A surface that mixes oily and charged groups poses an awkward chemical problem: a binder has to cover the oily parts without stranding the charges away from water. Our target, a CDI immunity protein domain-containing protein from Ruminococcus, offers such a site, with aromatic and acidic side chains on its helices and an arginine in a nearby loop.

The target sequence: MVYKDRDISPEARKFYRMLKARPAQFLGCECITFLRTYMDGMVTADRLFNGTKNIIIPYGFTDFVEWYYGDNTCQDCFECVLKAEVDEKKALDKWFSLLDEYLTALGYDPIEMIQQ

The starting design, a 93-residue minibinder: MSKKRIRIKVVGDDDDDDDVMDKVEEPFLDFMEVVRDGDPTKESLKKFADKIKKGFPDDTFVKASMIDPNKIMVVVDDDDDLTFFFFAFEDED

Modelled complex:
């Protein structure tokens, strides 16, 4: 058995690549608080319209982030990163850095840059 | 002796975590002797993961990753039984 069932969906990877390239265009600002809201909307829409659970945030990522910072009092991974980094833009950048680290540690590819 | 504190967190399925810990304990103790004398390296992490893998069937996926100079994550995927080991080595001041 391979990890394929626990990797983020191809659709989520495509979204993350676009978001990393132009975060302000998609979120309205370079801030992790907007990312959290945007992601909540995506998850809700997937459940309402598709009846499936796309893997958007990888399994165990919140646990990884809480461990990384030594802080298990956060409601989610976004709050945990923002609490530690303080600056909204730095937290957004760090969130993506942590996502790449986590995916790689699981044996998956990091978020690829958009091919030309 | 111990200039570093170690935080360990285990995250896995509701299966028998004691069995998994038994297989990791000896490699972990060996690894602790290595990091007592210095920081972990890519080479020492690979040896750590290889020792863990020997306690599991040959087709088990085991990977140790250095997240920070003082943080290590070990993933063990044993046929849908996924276990994470999180190690943090904190300097004692």

Every structure and binding outcome here is computed rather than measured. Each step edits the incumbent, the best design so far. Residues belong to the binder unless marked as the target's.

Q: On the binder's fourth strand, L82 rests against target R6 and Y59, and F86 against target F64 and W67. Is L82Y/F86V harmful or helpful to the complex?

A: Harmful, by prediction, and no reliable pose emerges. Valine may be too short to reach the aromatic pair, or tyrosine too bulky at 82. The starting design stays.

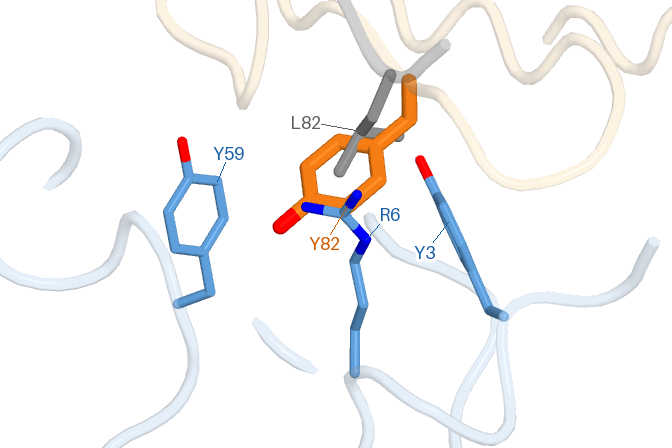
L82Y overlaid on the earlier pose near target Y3, R6 and Y59, with the old side chain gray, the new one orange and target residues blue. Here and below, any dashes link polar atoms that lie close in one sampled model; the discussion ignores those that don't recur across predictions.

Q: K63 hydrogen-bonds to the backbone of target T104, while M66 has no lasting contact. Does K63S/M66K raise binding?

A: It doesn't; predicted binding is flat, so the incumbent stays. S63 bonds to the backbone of target A105 instead, K66 remains uninvolved, and F61 picks up target M1. Trading one backbone bond for another seems to change little.

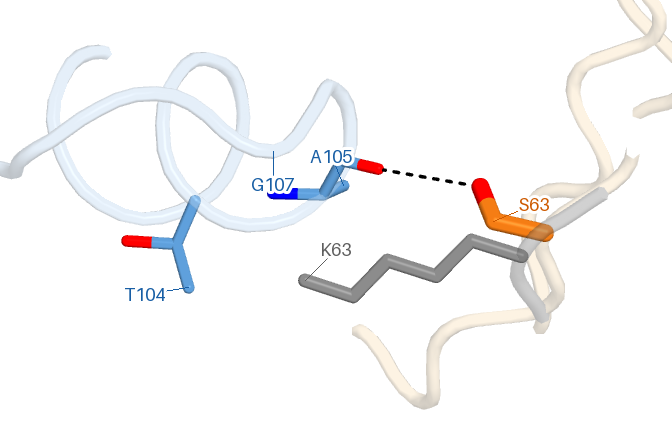
K63S beside target T104, A105 and G107.

Q: R7 grazes target W67 and G70, K9 grazes target D63, E66 and W67, and F86 lies on the aromatic pair. Is the R7V/K9L/F86Y version a better binder?

A: No, it is predicted to be poorer, and is dropped. Its placement is uncertain, but losing positive charge near two target acids could hurt, as could adding a hydroxyl against oily rings.

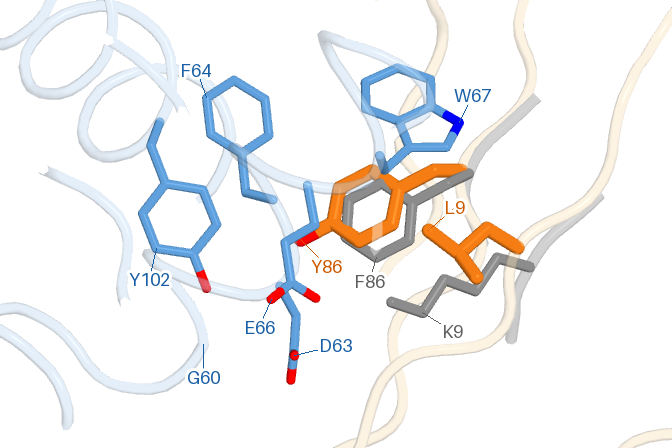
F86Y and K9L near target D63, F64, E66 and W67.

Q: F61 brushes target L106 and G107, K71 lies along target W67 and Y68, V75 meets target L106, and D79 has no steady partner. How does F61L/K71M/V75A/D79E alter recognition?

A: Predicted recognition worsens, with no dependable pose, and the incumbent stands. Shrinking two side chains near target L106 may leave it poorly covered, though four edits share the blame.

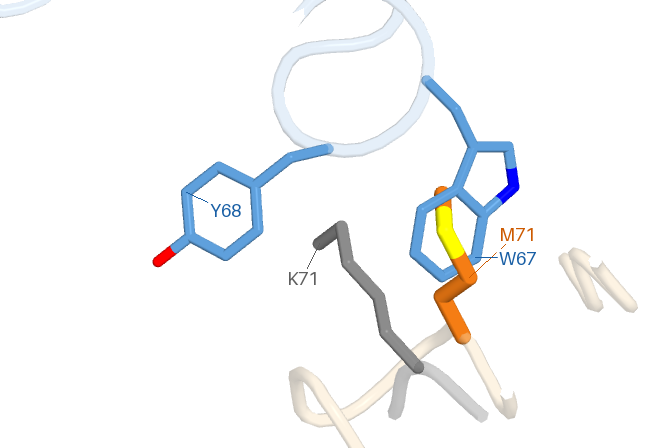
K71M overlaid on the earlier pose beside target W67 and Y68.

Q: V11 only just reaches target D63, as I72 and F87 do target W67. Would you expect V11I/I72V/F87R to help the binder engage?

A: Yes, it should help, and this becomes the incumbent. I11 presses against target D63, V72 stays marginal, and R87 hydrogen-bonds to the backbone of target W67 and Y68. K9 gains a salt bridge to target E66.

The pose also shifts. D81 takes over target R6 from L82, and F85 now sits on target F64 and W67. The new polar contacts plausibly help, but no single edit can claim the gain.

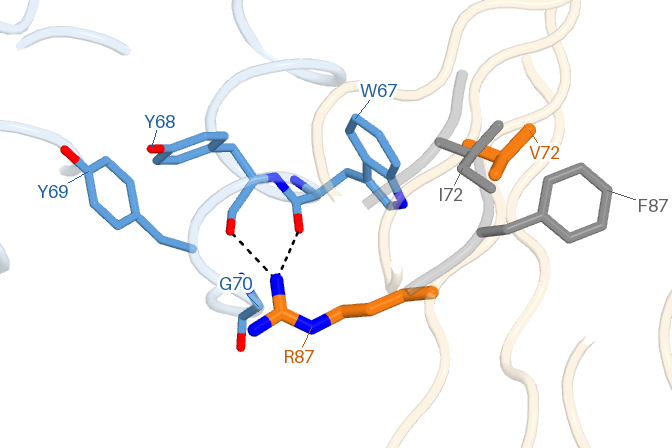
F87R and I72V near target W67, Y68, Y69 and G70.

Q: K9 now forms salt bridges with target D63 and E66, D59 skims target M1, K71 lies on target W67 and Y68, and F85 covers the aromatic pair. Does K9R/D59Y/K71H/F85L damage the interface?

A: Yes, predicted binding suffers badly, and the edits are discarded. No trustworthy pose remains. Arginine keeps the charge at 9, so the lost ring at 85 or the shorter side chain at 71 may matter more.

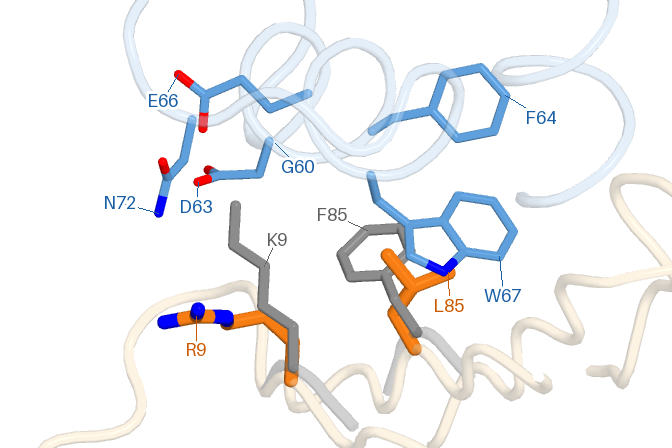
K9R and F85L overlaid on the earlier pose near target D63, F64, E66 and W67.

Q: D59 skims target M1, F85 covers target F64 and W67, and F86 bonds to target W67 through its backbone. Is D59M/F85L/F86Y harmful or helpful?

A: Very harmful in the prediction, with no settled pose, so the incumbent holds. F85L recurs here with K9 and K71 intact, which adds suspicion that leucine fits this spot poorly, although D59 also changes both times.

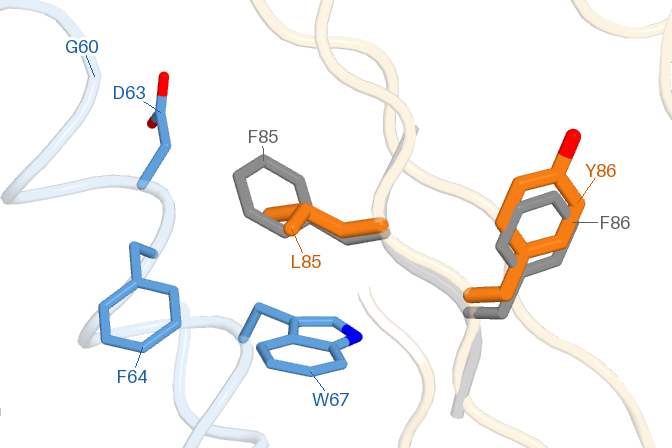
F85L and F86Y near target G60, D63, F64 and W67.

Q: K63 lightly touches target T104, A105 and G107, S65 sits against target A105, V72 grazes target W67, and F85 covers the aromatic pair. Does K63T/S65M/V72I/F85V raise binding?

A: It doesn't; predicted binding falls sharply, and nothing is kept. Without a reliable pose we can only guess that methionine crowds target A105 or that valine leaves the rings exposed.

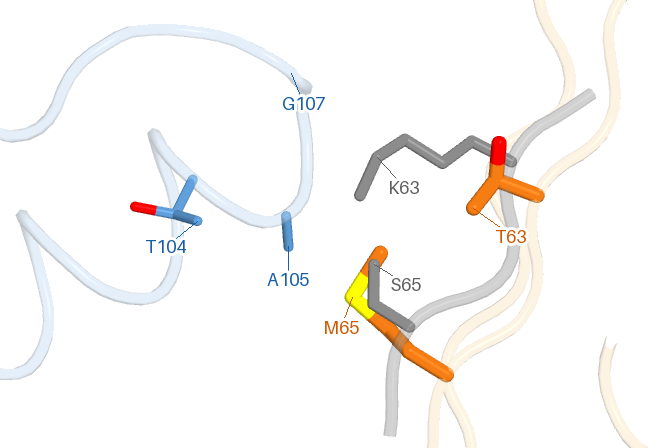
K63T and S65M overlaid on the earlier pose near target T104, A105 and G107.

Q: S65 meets target A105, D81 contacts target R6 and forms a salt bridge with target K4, and F85 lies on target F64 and W67. Does S65I/D81Q/F85M make a better binder?

A: No, a poorer one by prediction, with no clear placement, so it is set aside. Four variants lacking F85 have now lost ground, suggesting this pose relies on its ring, but each carries other edits, here including the removal of a paired charge.

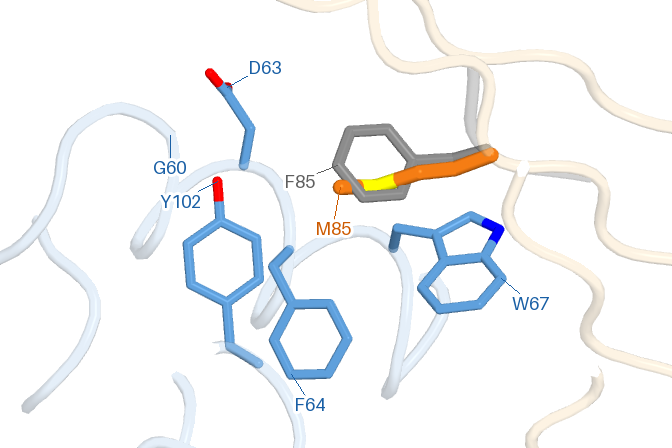
F85M near target D63, F64, W67 and Y102.

Q: L82 now only brushes target R6, and A88 makes no consistent contact. How does L82Q/A88S alter recognition?

A: Predicted recognition worsens greatly, no convincing pose appears, and the incumbent stays. Such faint contacts don't explain the loss. Perhaps a polar residue at 82 unsettles the strand.

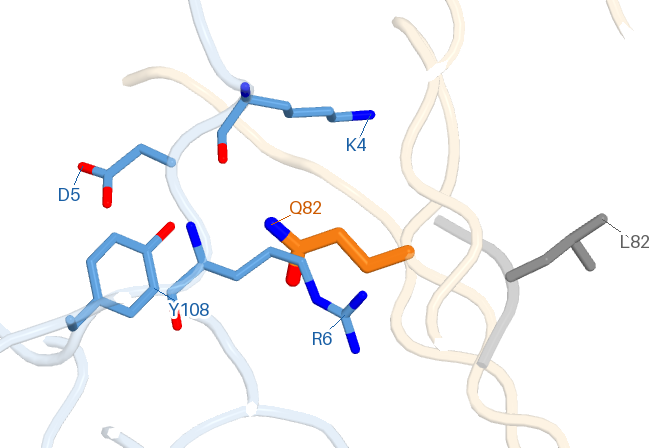
L82Q overlaid on the earlier pose near target K4, D5, R6 and Y108.

Q: Neither D15, in a loop, nor D68, on the second strand, now holds a steady target contact. Would you expect D15P/D68K to help engagement?

A: Yes, it should help, and both edits carry forward. K68 lies against target Y68 and M73 gains target W67, although R87 loses its backbone bonds. Lysine's long hydrocarbon stem probably suits a tyrosine ring better than a short acid does. P15 stays out of contact but might stiffen its loop.

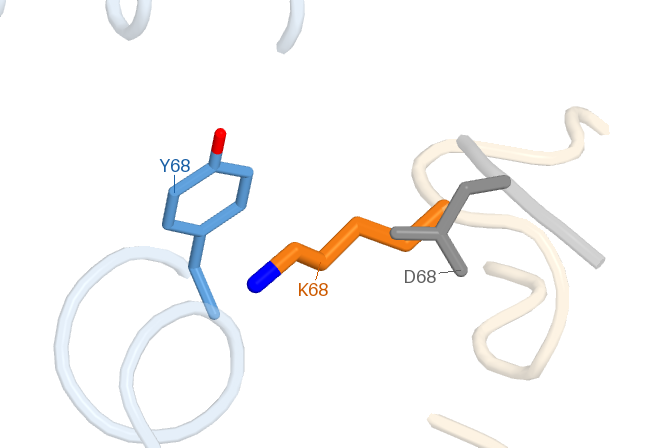
D68K beside target Y68.

Q: D81 at this point just grazes target Y3 and R6, and R87 target W67 and G70. Does D81I/R87I damage the interface?

A: No, it benefits predicted binding and gives us a new incumbent. I81 makes no lasting contact and I87 hardly any. Elsewhere, D13 forms a salt bridge with target R6, L82 settles onto target Y3 and R6, and F85 leaves target F64. Isoleucine favors strands, so the gain may come indirectly from how the sheet sits.

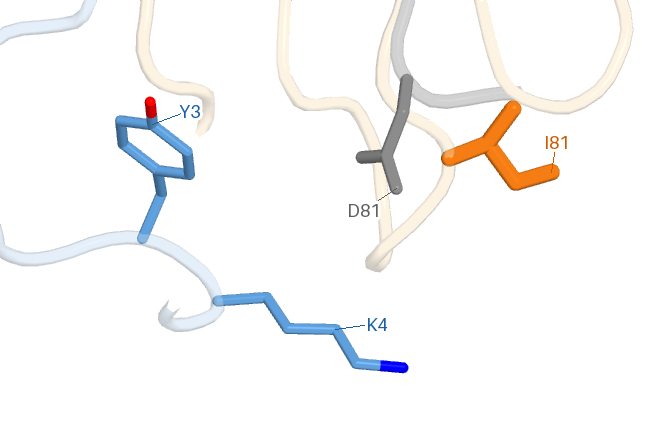
D81I near target Y3 and K4.

Q: M73, on the third strand, nestles among target F64, W67, Y102, A105 and L106, while A88 brushes target W67. Is M73F/A88S harmful or helpful?

A: Helpful, by prediction, and the pair is kept. F73 meets the same residues, S88 hydrogen-bonds to target W67, and I11 gains target Y59, while S65 loses target A105. Serine plausibly supplies a polar partner for the tryptophan. Its presence here also casts suspicion on L82Q in the earlier L82Q/A88S, though the surroundings have changed.

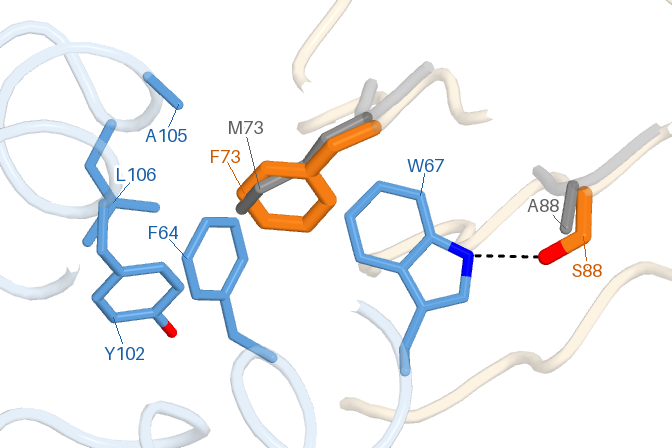
M73F and A88S with target F64, W67, Y102, A105 and L106.

Q: D59 has no steady partner, T60 skims target M1, and L82 rests on target R6 and Y59. Does D59Y/T60V/L82M raise binding?

A: It doesn't; predicted binding is level, and the incumbent remains. The two loop residues make no lasting contact, while M82 keeps leucine's partners. Methionine seems an adequate stand-in, being similarly sized and nonpolar.

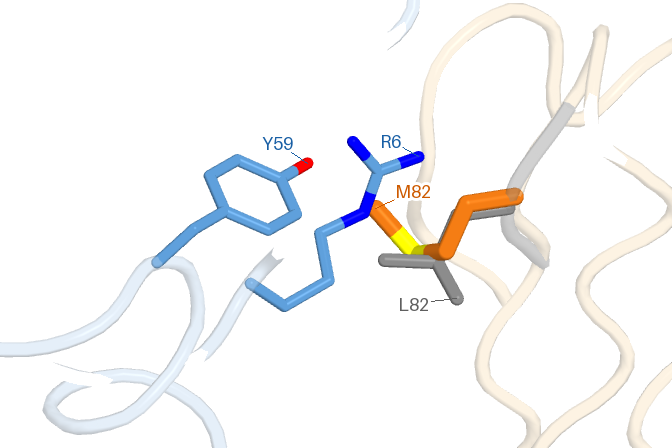
L82M beside target R6 and Y59.

Q: D37 and G55 sit in the binder's helices without steady target contacts. F73 occupies the hydrophobic patch, and F84 lies on target Y59, Y102 and L106. Is D37T/G55K/F73M/F84L a better binder?

A: Yes, it is predicted to be better, and it takes over. M73 keeps the same partners, L84 retains only target L106, and S65 regains target A105. The contacts hardly explain the gain. Replacing glycine may steady a helix, or slimmer side chains may let the sheet settle. Either way, a ring at 73 appears dispensable.

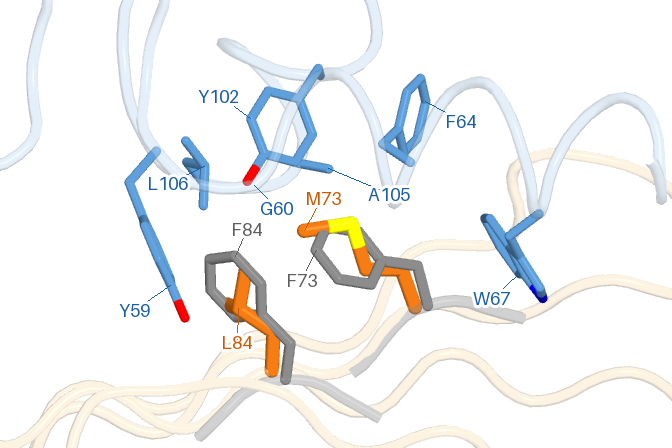
F73M and F84L with target Y59, F64, W67, Y102 and L106.

Q: V72 grazes target W67, and F86 is back against target F64 and W67, as well as target D63. How does V72W/F86M alter recognition?

A: Predicted recognition worsens, so the incumbent stays. W72 remains marginal despite its size, and M86 keeps the same partners. However, I11 loses target Y59, S65 loses target A105, and K68 loses a bond to the backbone of target Y68. Methionine may match the rings less well, or tryptophan may disturb the sheet.

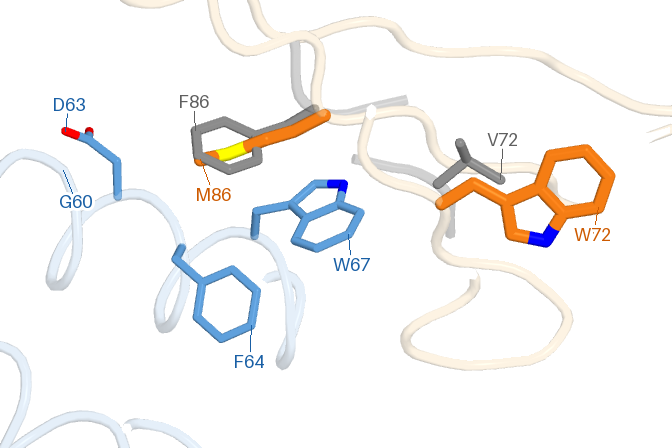
F86M and V72W near target D63, F64 and W67.

Q: K71 lies along target W67 and Y68 and hydrogen-bonds to the former's backbone, while F86 meets target D63, F64 and W67. Would you expect K71I/F86Y to help engagement?

A: No, it should hinder it severely, and the edits are dropped. I71 keeps only its packing against target W67, Y86 loses target D63, and I67 comes away from target W67 and Y68. Isoleucine lacks lysine's reach and bonding tip, and tyrosine's hydroxyl may fit poorly, so either could be responsible.

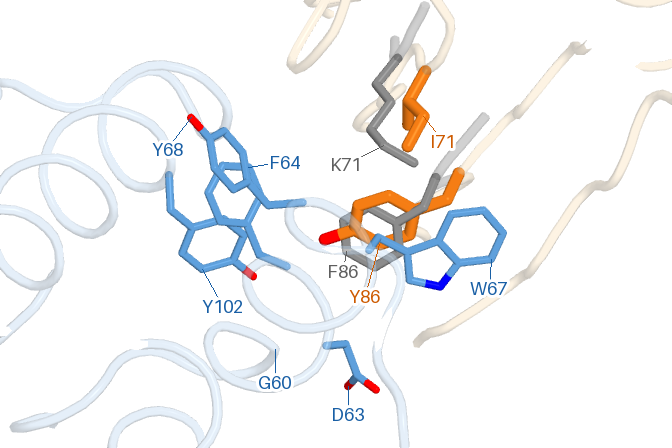
F86Y and K71I near target D63, F64, W67 and Y68.

The best design overall is the one produced by D37T/G55K/F73M/F84L. It is predicted to bind far better than the start, with a confidently modelled interface.

Its sequence: MSKKRIRIKVIGDDPDDDDVMDKVEEPFLDFMEVVRTGDPTKESLKKFADKIKKKFPDDTFVKASMIKPNKVMVVVDDDDILTLFFISFEDED

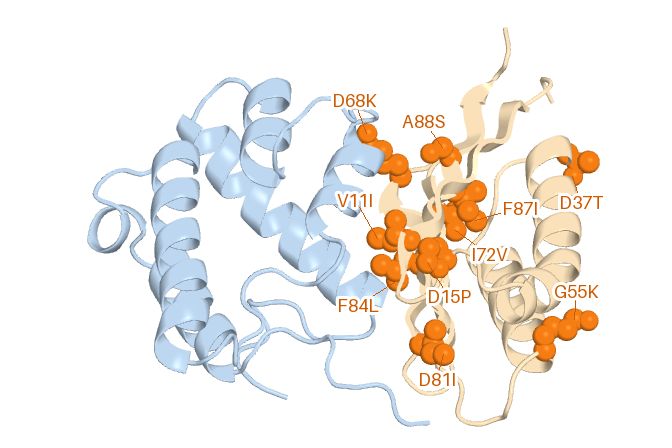
The final complex, with the target pale blue, the binder pale orange and side chains that differ from the start as orange spheres.

So what does this target want? The predictions favor a sheet with a nonpolar center. I67, M73 and F86 cover target F64 and W67, while F61, M73, V75 and L84 surround target L106. Position 73 accepts methionine or phenylalanine, and 82 accepts leucine or methionine against target R6 and Y59, with I11 also meeting that tyrosine.

Around this center, they favor matched polar groups: K9 for target D63 and E66, D13 for target R6, and S88 for target W67. Lysines at 68 and 71 both lie against target Y68 and bond to the target's backbone.

The predictions argue against replacing K71, putting bulk at 65 or a polar side chain at 82, and giving up whichever phenylalanine, 85 or 86, faces the target's aromatic pair. Since every step combines edits, these cautions remain inferences.